Q: What is the target, and where does the binder sit?

A: It is a NUDIX family hydrolase from Haloferacales, possibly one domain of it. The site spans strands, helices and proline-containing loops.

Q: The target sequence is MHTNLNYCHRCGNHLSTRRIEGRQRHWCQSCESPIYSNPKPCAGVFVVKDDCVLLIKRTRPPGVGTWSVPAGYLEVDEPPQVAAIRELNEETNVNASRTDLSLLDTQFVTHPDGTTVIVILYHVSYSNTSGTITSGDDAAAATFFSQTAIESGEVTIESGYRSIALKAIDEFE

The starting minibinder is GEEEKEEAKEKIKEQIRIALNKIREAKRKGDKEKEEILWEIVDKLIELLFKVDPEMKNYFFFGLLRKAV

Backbone model:
């Protein structure tokens, strides 16, 4: 059982562990109930233009200078499409409608500290977007890269997104 | 061998976890300079992890890691 939970969010008491439904789970003795741990949900969207995909360049560690997709964590009241569109706008000034997004892939990620994330990735045609592409405060640049540039390895893409970026282009209609 | 590779990976991951917790502490104290120094350390530890096991590159989402902390 991998977890960073030490305290019950309902009552504040220290948690123990207990076998429930065949798994060791966090258990609050005071509340007499399990505390479930879930992956944090994230969403992102690849904007596709011809055989190119829009990427943003990281300005802060880790991975300064690597290229990534606009993505981030869902707010408690956001459907994944809305979160993806919000992150796209915050990081590139590009806007999209949630009805124009197509589900592309999902990824399960375990960070080095053991926390887990579900990343929901969409793609959208650039022709269905609006706004002038500019990089946000946390990105050095926002620019389209071709399938050829990505395949050649001359573009250093954030490690988990490379094959998915190629898939976004390949499955573009 | 494989046992030595896995042991090295686990040690590096533990060092990253410790650094991330120190980042959380620095953020609580408002110490932005220390926070950024610690992120540089995390960056180097991730590089070391990739040298030990290049396949780890396929499982890293740098921006999401930073936003989580």
């Amino acid at each position: 059982m991998h977890t960073n939970l030490n305290y019950c969010h309902r009552c504040g008491n220290h948690l123990s562990t207990r076998r429930i439904e065949g798994r060791q789970r966090h258990w609050c003795q005071s509340c007499e109930s399990p505390i479930y741990s879930n992956p944090k949900p994230c969403a992102g969207v690849f904007v596709v233009k011809d055989d190119c995909v829009l990427l943003i360049k990281r300005t802060r560690p880790p991975g300064v200078g690597t290229w990534s997709v606009p993505a981030g964590y869902l707010e408690v009241d956001e459907p994944p499409q809305v979160a993806a569109i919000r992150e796209l706008n915050e990081e590139t000034n590009v806007n999209a409608s949630r009805t124009d997004l197509s589900l592309l892939d999902t990824q399960f990620v375990t960070h080095p500290d053991g926390t887990t994330v579900i990343v929901i990735l969409y793609h959208v045609s650039y022709s269905n977007t609006s706004g002038t592409i500019t990089s946000g405060d946390d990105a050095a640049a926002a620019t389209f890269f071709s399938q050829t540039a990505i395949e050649s390895g001359e573009v250093t893409i954030e490690s988990g997104y490379r094959s998915i970026a190629l898939k976004a282009i390949d499955e573009f209609e | 061998g494989e046992e030595e590779k896995e042991e090295a990976k686990e040690k590096i991951k533990e060092q990253i976890r410790i650094a991330l917790n120190k980042i959380r502490e620095a953020k609580r104290k408002g110490d932005k300079e220390k926070e950024e120094i610690l992120w540089e350390i995390v960056d180097k530890l991730i590089e070391l992890l990739f040298k030990v096991d290049p396949e780890m590159k396929n499982y890293f989402f740098f921006g999401l890691l930073r936003k989580a902390v």

What kind of evidence is there?

A: The structures and binding outcomes are all computer predictions, not measurements.

Q: What happens on changing binder phenylalanine 60 to leucine?

A: This loop residue rests on target Pro112, and its backbone hydrogen-bonds to target Ser159. Computed binding stays about level. Leucine keeps the proline contact but loses the bond, so the ring seems dispensable. The parent sequence stays.

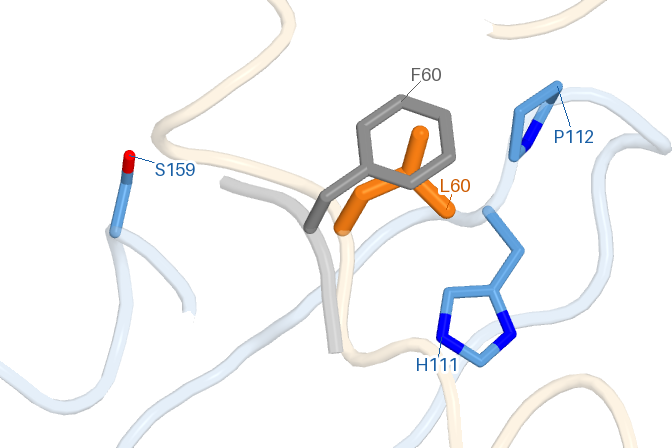
Phenylalanine 60 to leucine near target Pro112 and Ser159, with the old side chain gray, the new orange and target residues blue. The close-ups each come from a single predicted structure, whose polar contacts are dashed; the text counts only contacts that most of the models share.

Q: And phenylalanine 60 to tyrosine, with phenylalanine 62 to histidine?

A: Phe60 has those same partners. Phe62, in helix 4, lies against target Arg58, Pro62, Gly63 and Glu158, bonding to Glu158 through its backbone. Computed binding hardly moves. Tyr60 keeps only Pro112, while His62 retains the old contacts and adds a hydrogen bond to Glu158. Gains and losses may cancel, and neither swap is kept.

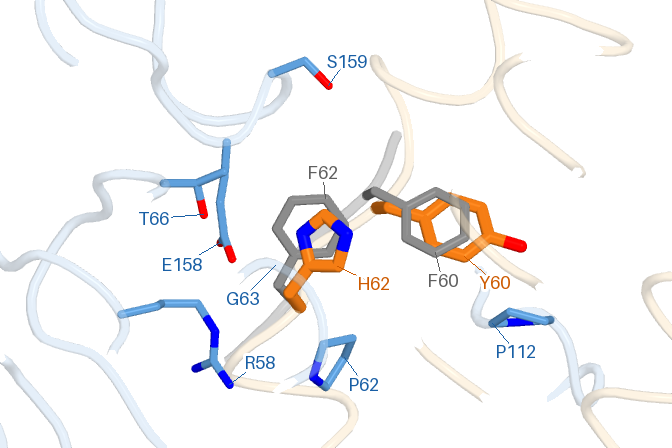
Phenylalanine 60 to tyrosine and phenylalanine 62 to histidine, with target Arg58, Pro112 and Glu158.

Q: What about arginine 66 to isoleucine?

A: Arg66, in helix 4, lies against target Arg60 despite their like charges and hydrogen-bonds to the backbone of target Pro61. Computed binding goes down sharply. The mutant cannot be placed reliably, so its contacts are unknown, but isoleucine's side chain could not make that bond.

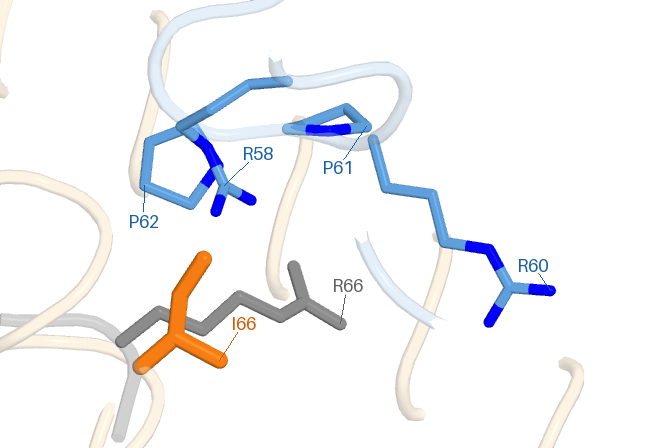
Arginine 66 to isoleucine, with target Arg60 and Pro61.

Q: Lysine 13 to arginine, together with leucine 20 to arginine?

A: Both are in helix 1, where Lys13 grazes target Pro112 and Leu20 leans on target Asp113. Computed binding goes down. Arg13 still only brushes the proline. Arg20 forms a salt bridge with Asp113 while binder Arg24 loses its own, perhaps through competition, though this mutant cannot separate the two swaps.

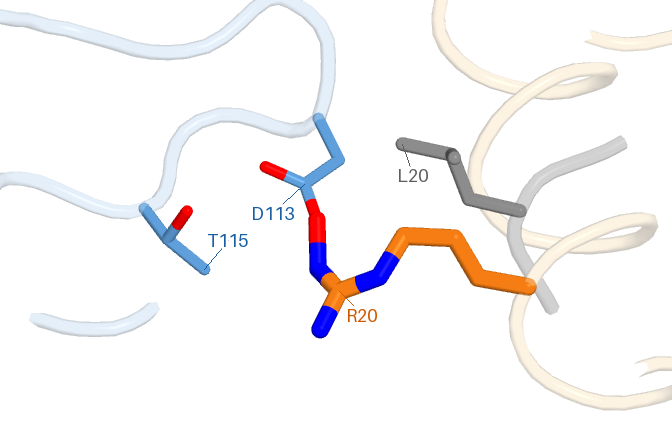
Leucine 20 to arginine, with target Asp113 and Thr115.

Q: How does arginine 17 to valine fare?

A: Arg17, also in helix 1, sits against target Asp113. There is little change in computed binding. Valine keeps that contact, suggesting the charge is not essential, and the parent sequence stands.

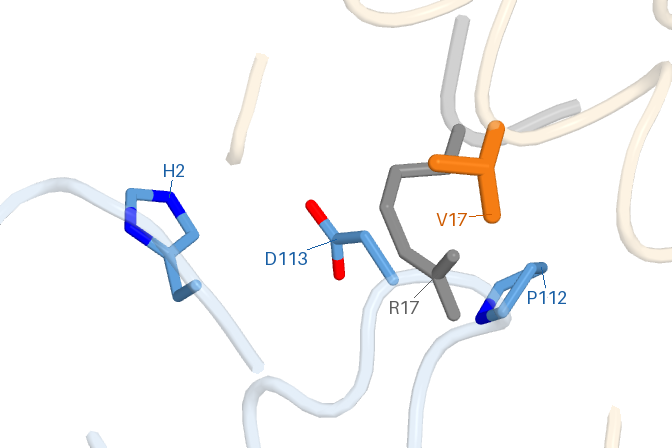
Arginine 17 to valine, with target Pro112 and Asp113.

Q: And isoleucine 16 to glutamate?

A: From helix 1, Ile16 presses on target Pro112. This swap sends computed binding down. Glutamate still reaches the proline, but a charge probably suits that nonpolar ring poorly, especially with acidic Asp113 next door.

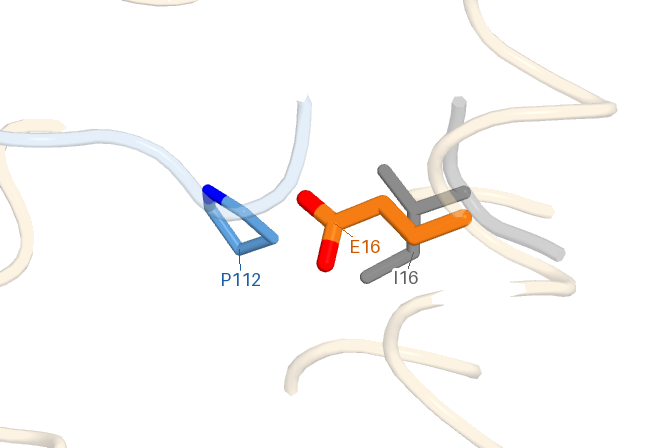
Isoleucine 16 to glutamate, with target Pro112.

Q: What of phenylalanine 61 to glycine, with leucine 65 to alanine?

A: Phe61, in the loop, covers target Gln107, Val109, Gly160 and Tyr161. Leu65, in helix 4, meets target His111 and Pro112. Computed binding goes down. Gly61 and binder Tyr59 make backbone hydrogen bonds with target Thr110, and Ala65 reaches only Pro112. The new bonds may not repay the loss of two large hydrophobic side chains.

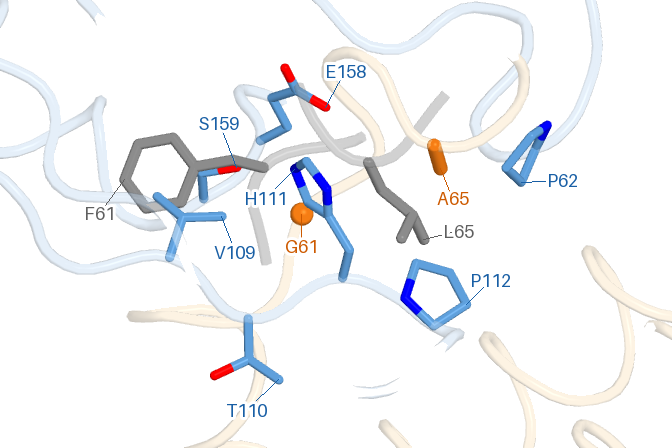
Phenylalanine 61 to glycine and leucine 65 to alanine, with target Val109, Thr110, His111 and Pro112.

Q: Arginine 17 to lysine?

A: Arg17's partner is target Asp113. Computed binding holds steady, with lysine making the same contact. Like valine, it suggests a tolerant position, and the parent sequence is unchanged.

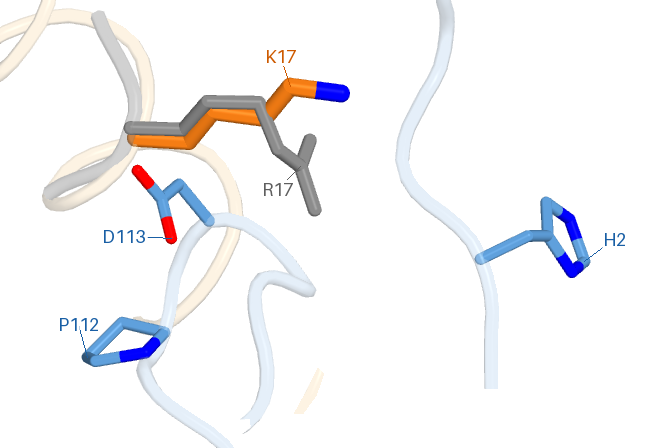
Arginine 17 to lysine, with target Pro112 and Asp113.

Q: How about tyrosine 59 to methionine?

A: This loop tyrosine only skims target Val109. The mutant shows much the same computed binding and is not kept. Methionine brushes Val109 and Thr110, so neither side chain seems to contribute much in this arrangement.

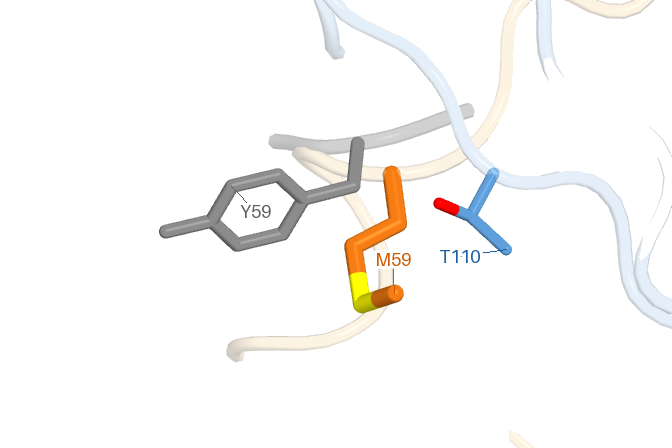
Tyrosine 59 to methionine, with target Thr110.

Q: And lysine 67 to leucine?

A: Lys67, in helix 4, forms salt bridges with target Glu87 and Glu91, hydrogen-bonds to the Ala71 backbone and lies along Tyr73. Down goes computed binding. Leucine keeps only Tyr73, so the likely cost is leaving that acidic patch without a positive partner.

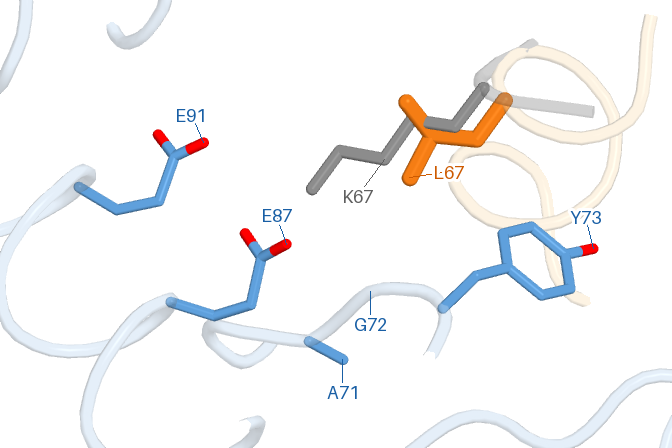
Lysine 67 to leucine, with target Ala71, Tyr73, Glu87 and Glu91.

Q: What about phenylalanine 60 to histidine, with phenylalanine 61 to glycine?

A: Phe60 meets target Pro112 and Ser159, while Phe61 covers Gln107, Val109, Gly160 and Tyr161. Computed binding goes up substantially, and this becomes the parent sequence. His60 takes over much of Phe61's patch, contacting target Val109, Glu158, Gly160 and Tyr161, while Gly61 makes only glancing contacts. Binder Tyr59 now rests on Val109 and hydrogen-bonds to His111. Glycine's flexibility may let the loop resettle, but neither swap appears alone, so the credit goes to the pair.

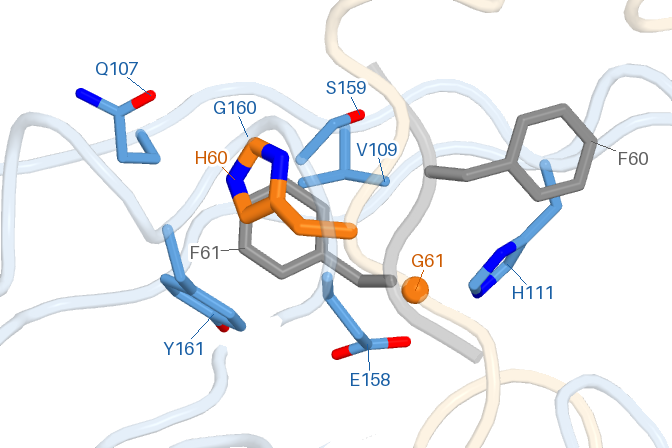
Phenylalanine 60 to histidine and phenylalanine 61 to glycine, with target Val109, Glu158, Gly160 and Tyr161.

Q: From that parent sequence, what does leucine 65 to isoleucine do?

A: Leu65 now rests against target His111. Computed binding goes down steeply. Isoleucine touches both His111 and Pro112, so the contacts do not explain the drop. Its branching near the backbone may suit this helix poorly.

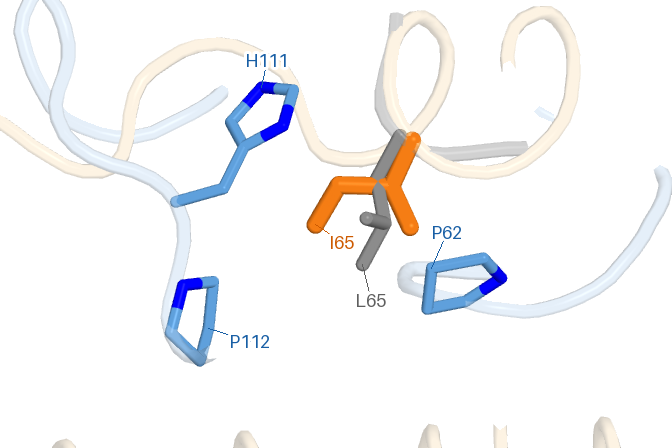
Leucine 65 to isoleucine, with target His111 and Pro112.

Q: Phenylalanine 62 to methionine, plus leucine 64 to glutamine?

A: Phe62 lies against target Arg58, Pro62, Gly63 and Glu158. Leu64, also in helix 4, nestles against target Cys42, Gly72 and Tyr73. Together the swaps take computed binding far down. Met62 shifts to His111 and Pro112, Gln64 loses Gly72, and binder Tyr59 lets go of Val109 and His111. Losing the ring or placing a polar amide in a largely nonpolar spot could each be responsible.

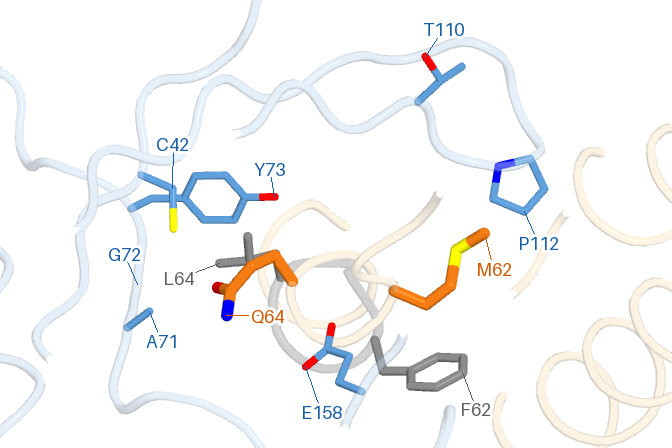
Phenylalanine 62 to methionine and leucine 64 to glutamine, with target Cys42, Tyr73, Pro112 and Glu158.

Q: And asparagine 58 to glycine?

A: Asn58, in helix 3, has only faint contact with target Ser159 and Gly160. Computed binding goes down. Gly58 drifts toward target Phe108, Val109 and Thr110, while binder Lys57 loses its bond to Ser159 and Tyr59 leaves Val109. Extra flexibility here may unsettle the adjoining loop.

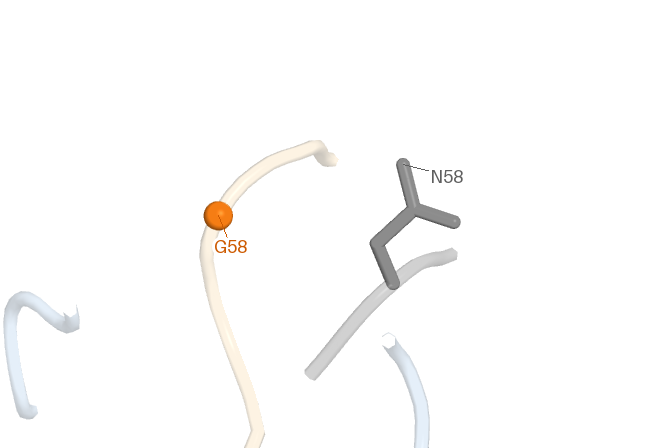
Asparagine 58 to glycine, with the old binder overlaid on the new pose and no target residue near enough to draw.

Q: What about lysine 57 to glutamate, with arginine 66 to lysine?

A: The backbone of Lys57, in helix 3, hydrogen-bonds to target Ser159, and Arg66 engages target Arg60 and Pro61. Computed binding goes down heavily. Glu57 finds no lasting partner. Lys66 keeps the Pro61 bond but trades Arg60 for Pro62 and sits near the like charge of target Arg58. Either the charge reversal or the loss of arginine's flat head could matter.

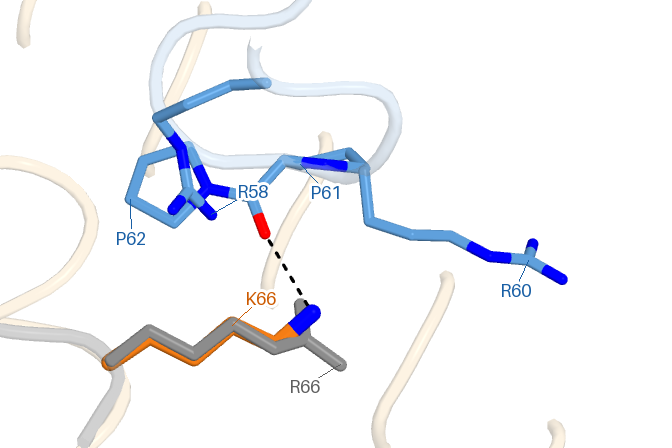
Arginine 66 to lysine, with target Arg58, Arg60, Pro61 and Pro62.

Q: And lysine 13 to arginine by itself?

A: Lys13 makes only glancing contact with target Pro112. Computed binding goes up, and the swap is kept. Arg13 hydrogen-bonds to the Pro112 backbone, probably helped by its longer reach, and binder Leu65 regains contact with that proline. This casts suspicion on Arg20 in the earlier pairing, although the parent sequence differed then.

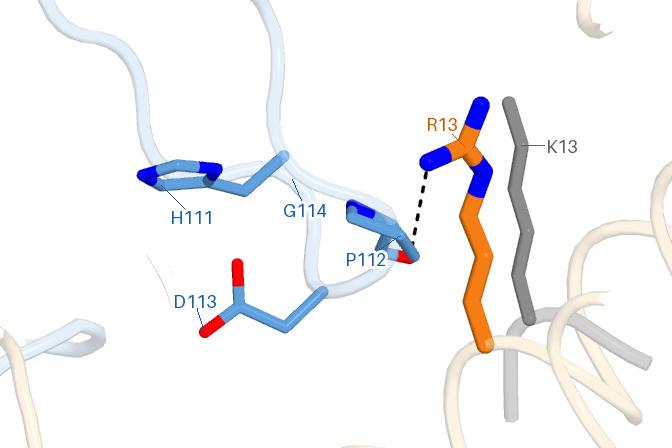
Lysine 13 to arginine, with target Pro112 and Asp113.

Q: Which design is best overall?

A: That last mutant, carrying Arg13, His60 and Gly61. Its computed binding is far above the start's, and its interface is predicted with confidence.

Its sequence is GEEEKEEAKEKIREQIRIALNKIREAKRKGDKEKEEILWEIVDKLIELLFKVDPEMKNYHGFGLLRKAV

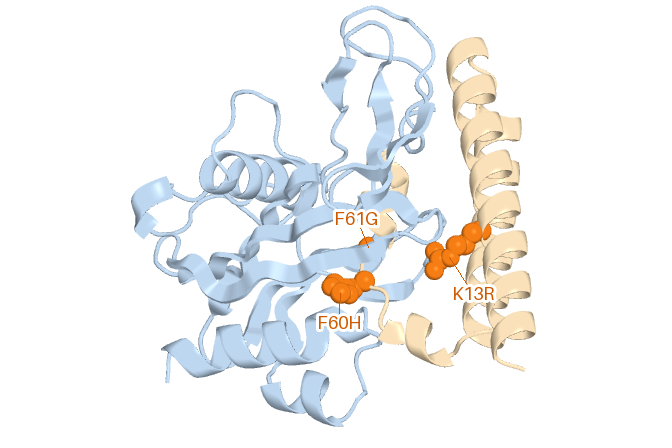
The final complex, with the target pale blue, the binder pale orange and changed side chains as orange spheres.

Q: What does this target want from a binder?

A: The predictions favor a helix 4 with leucine at 65 against target His111, arginine at 66 by target Arg60 and Pro61, and lysine at 67 for the acidic patch. A ring at 62 and leucine at 64 also look preferred, though that evidence comes from paired swaps. In the loop, they favor His60 with Gly61, alongside Tyr59. Target Pro112 suits a nonpolar residue at binder position 16 and an arginine at 13 to bond with its backbone, while position 17 is forgiving.

They disfavor glutamate at 16, glycine at 58, isoleucine at 65 or 66, and leucine at 67. Arg20, Glu57, Ala65 and Lys66 are also suspect, though each appears only alongside another swap.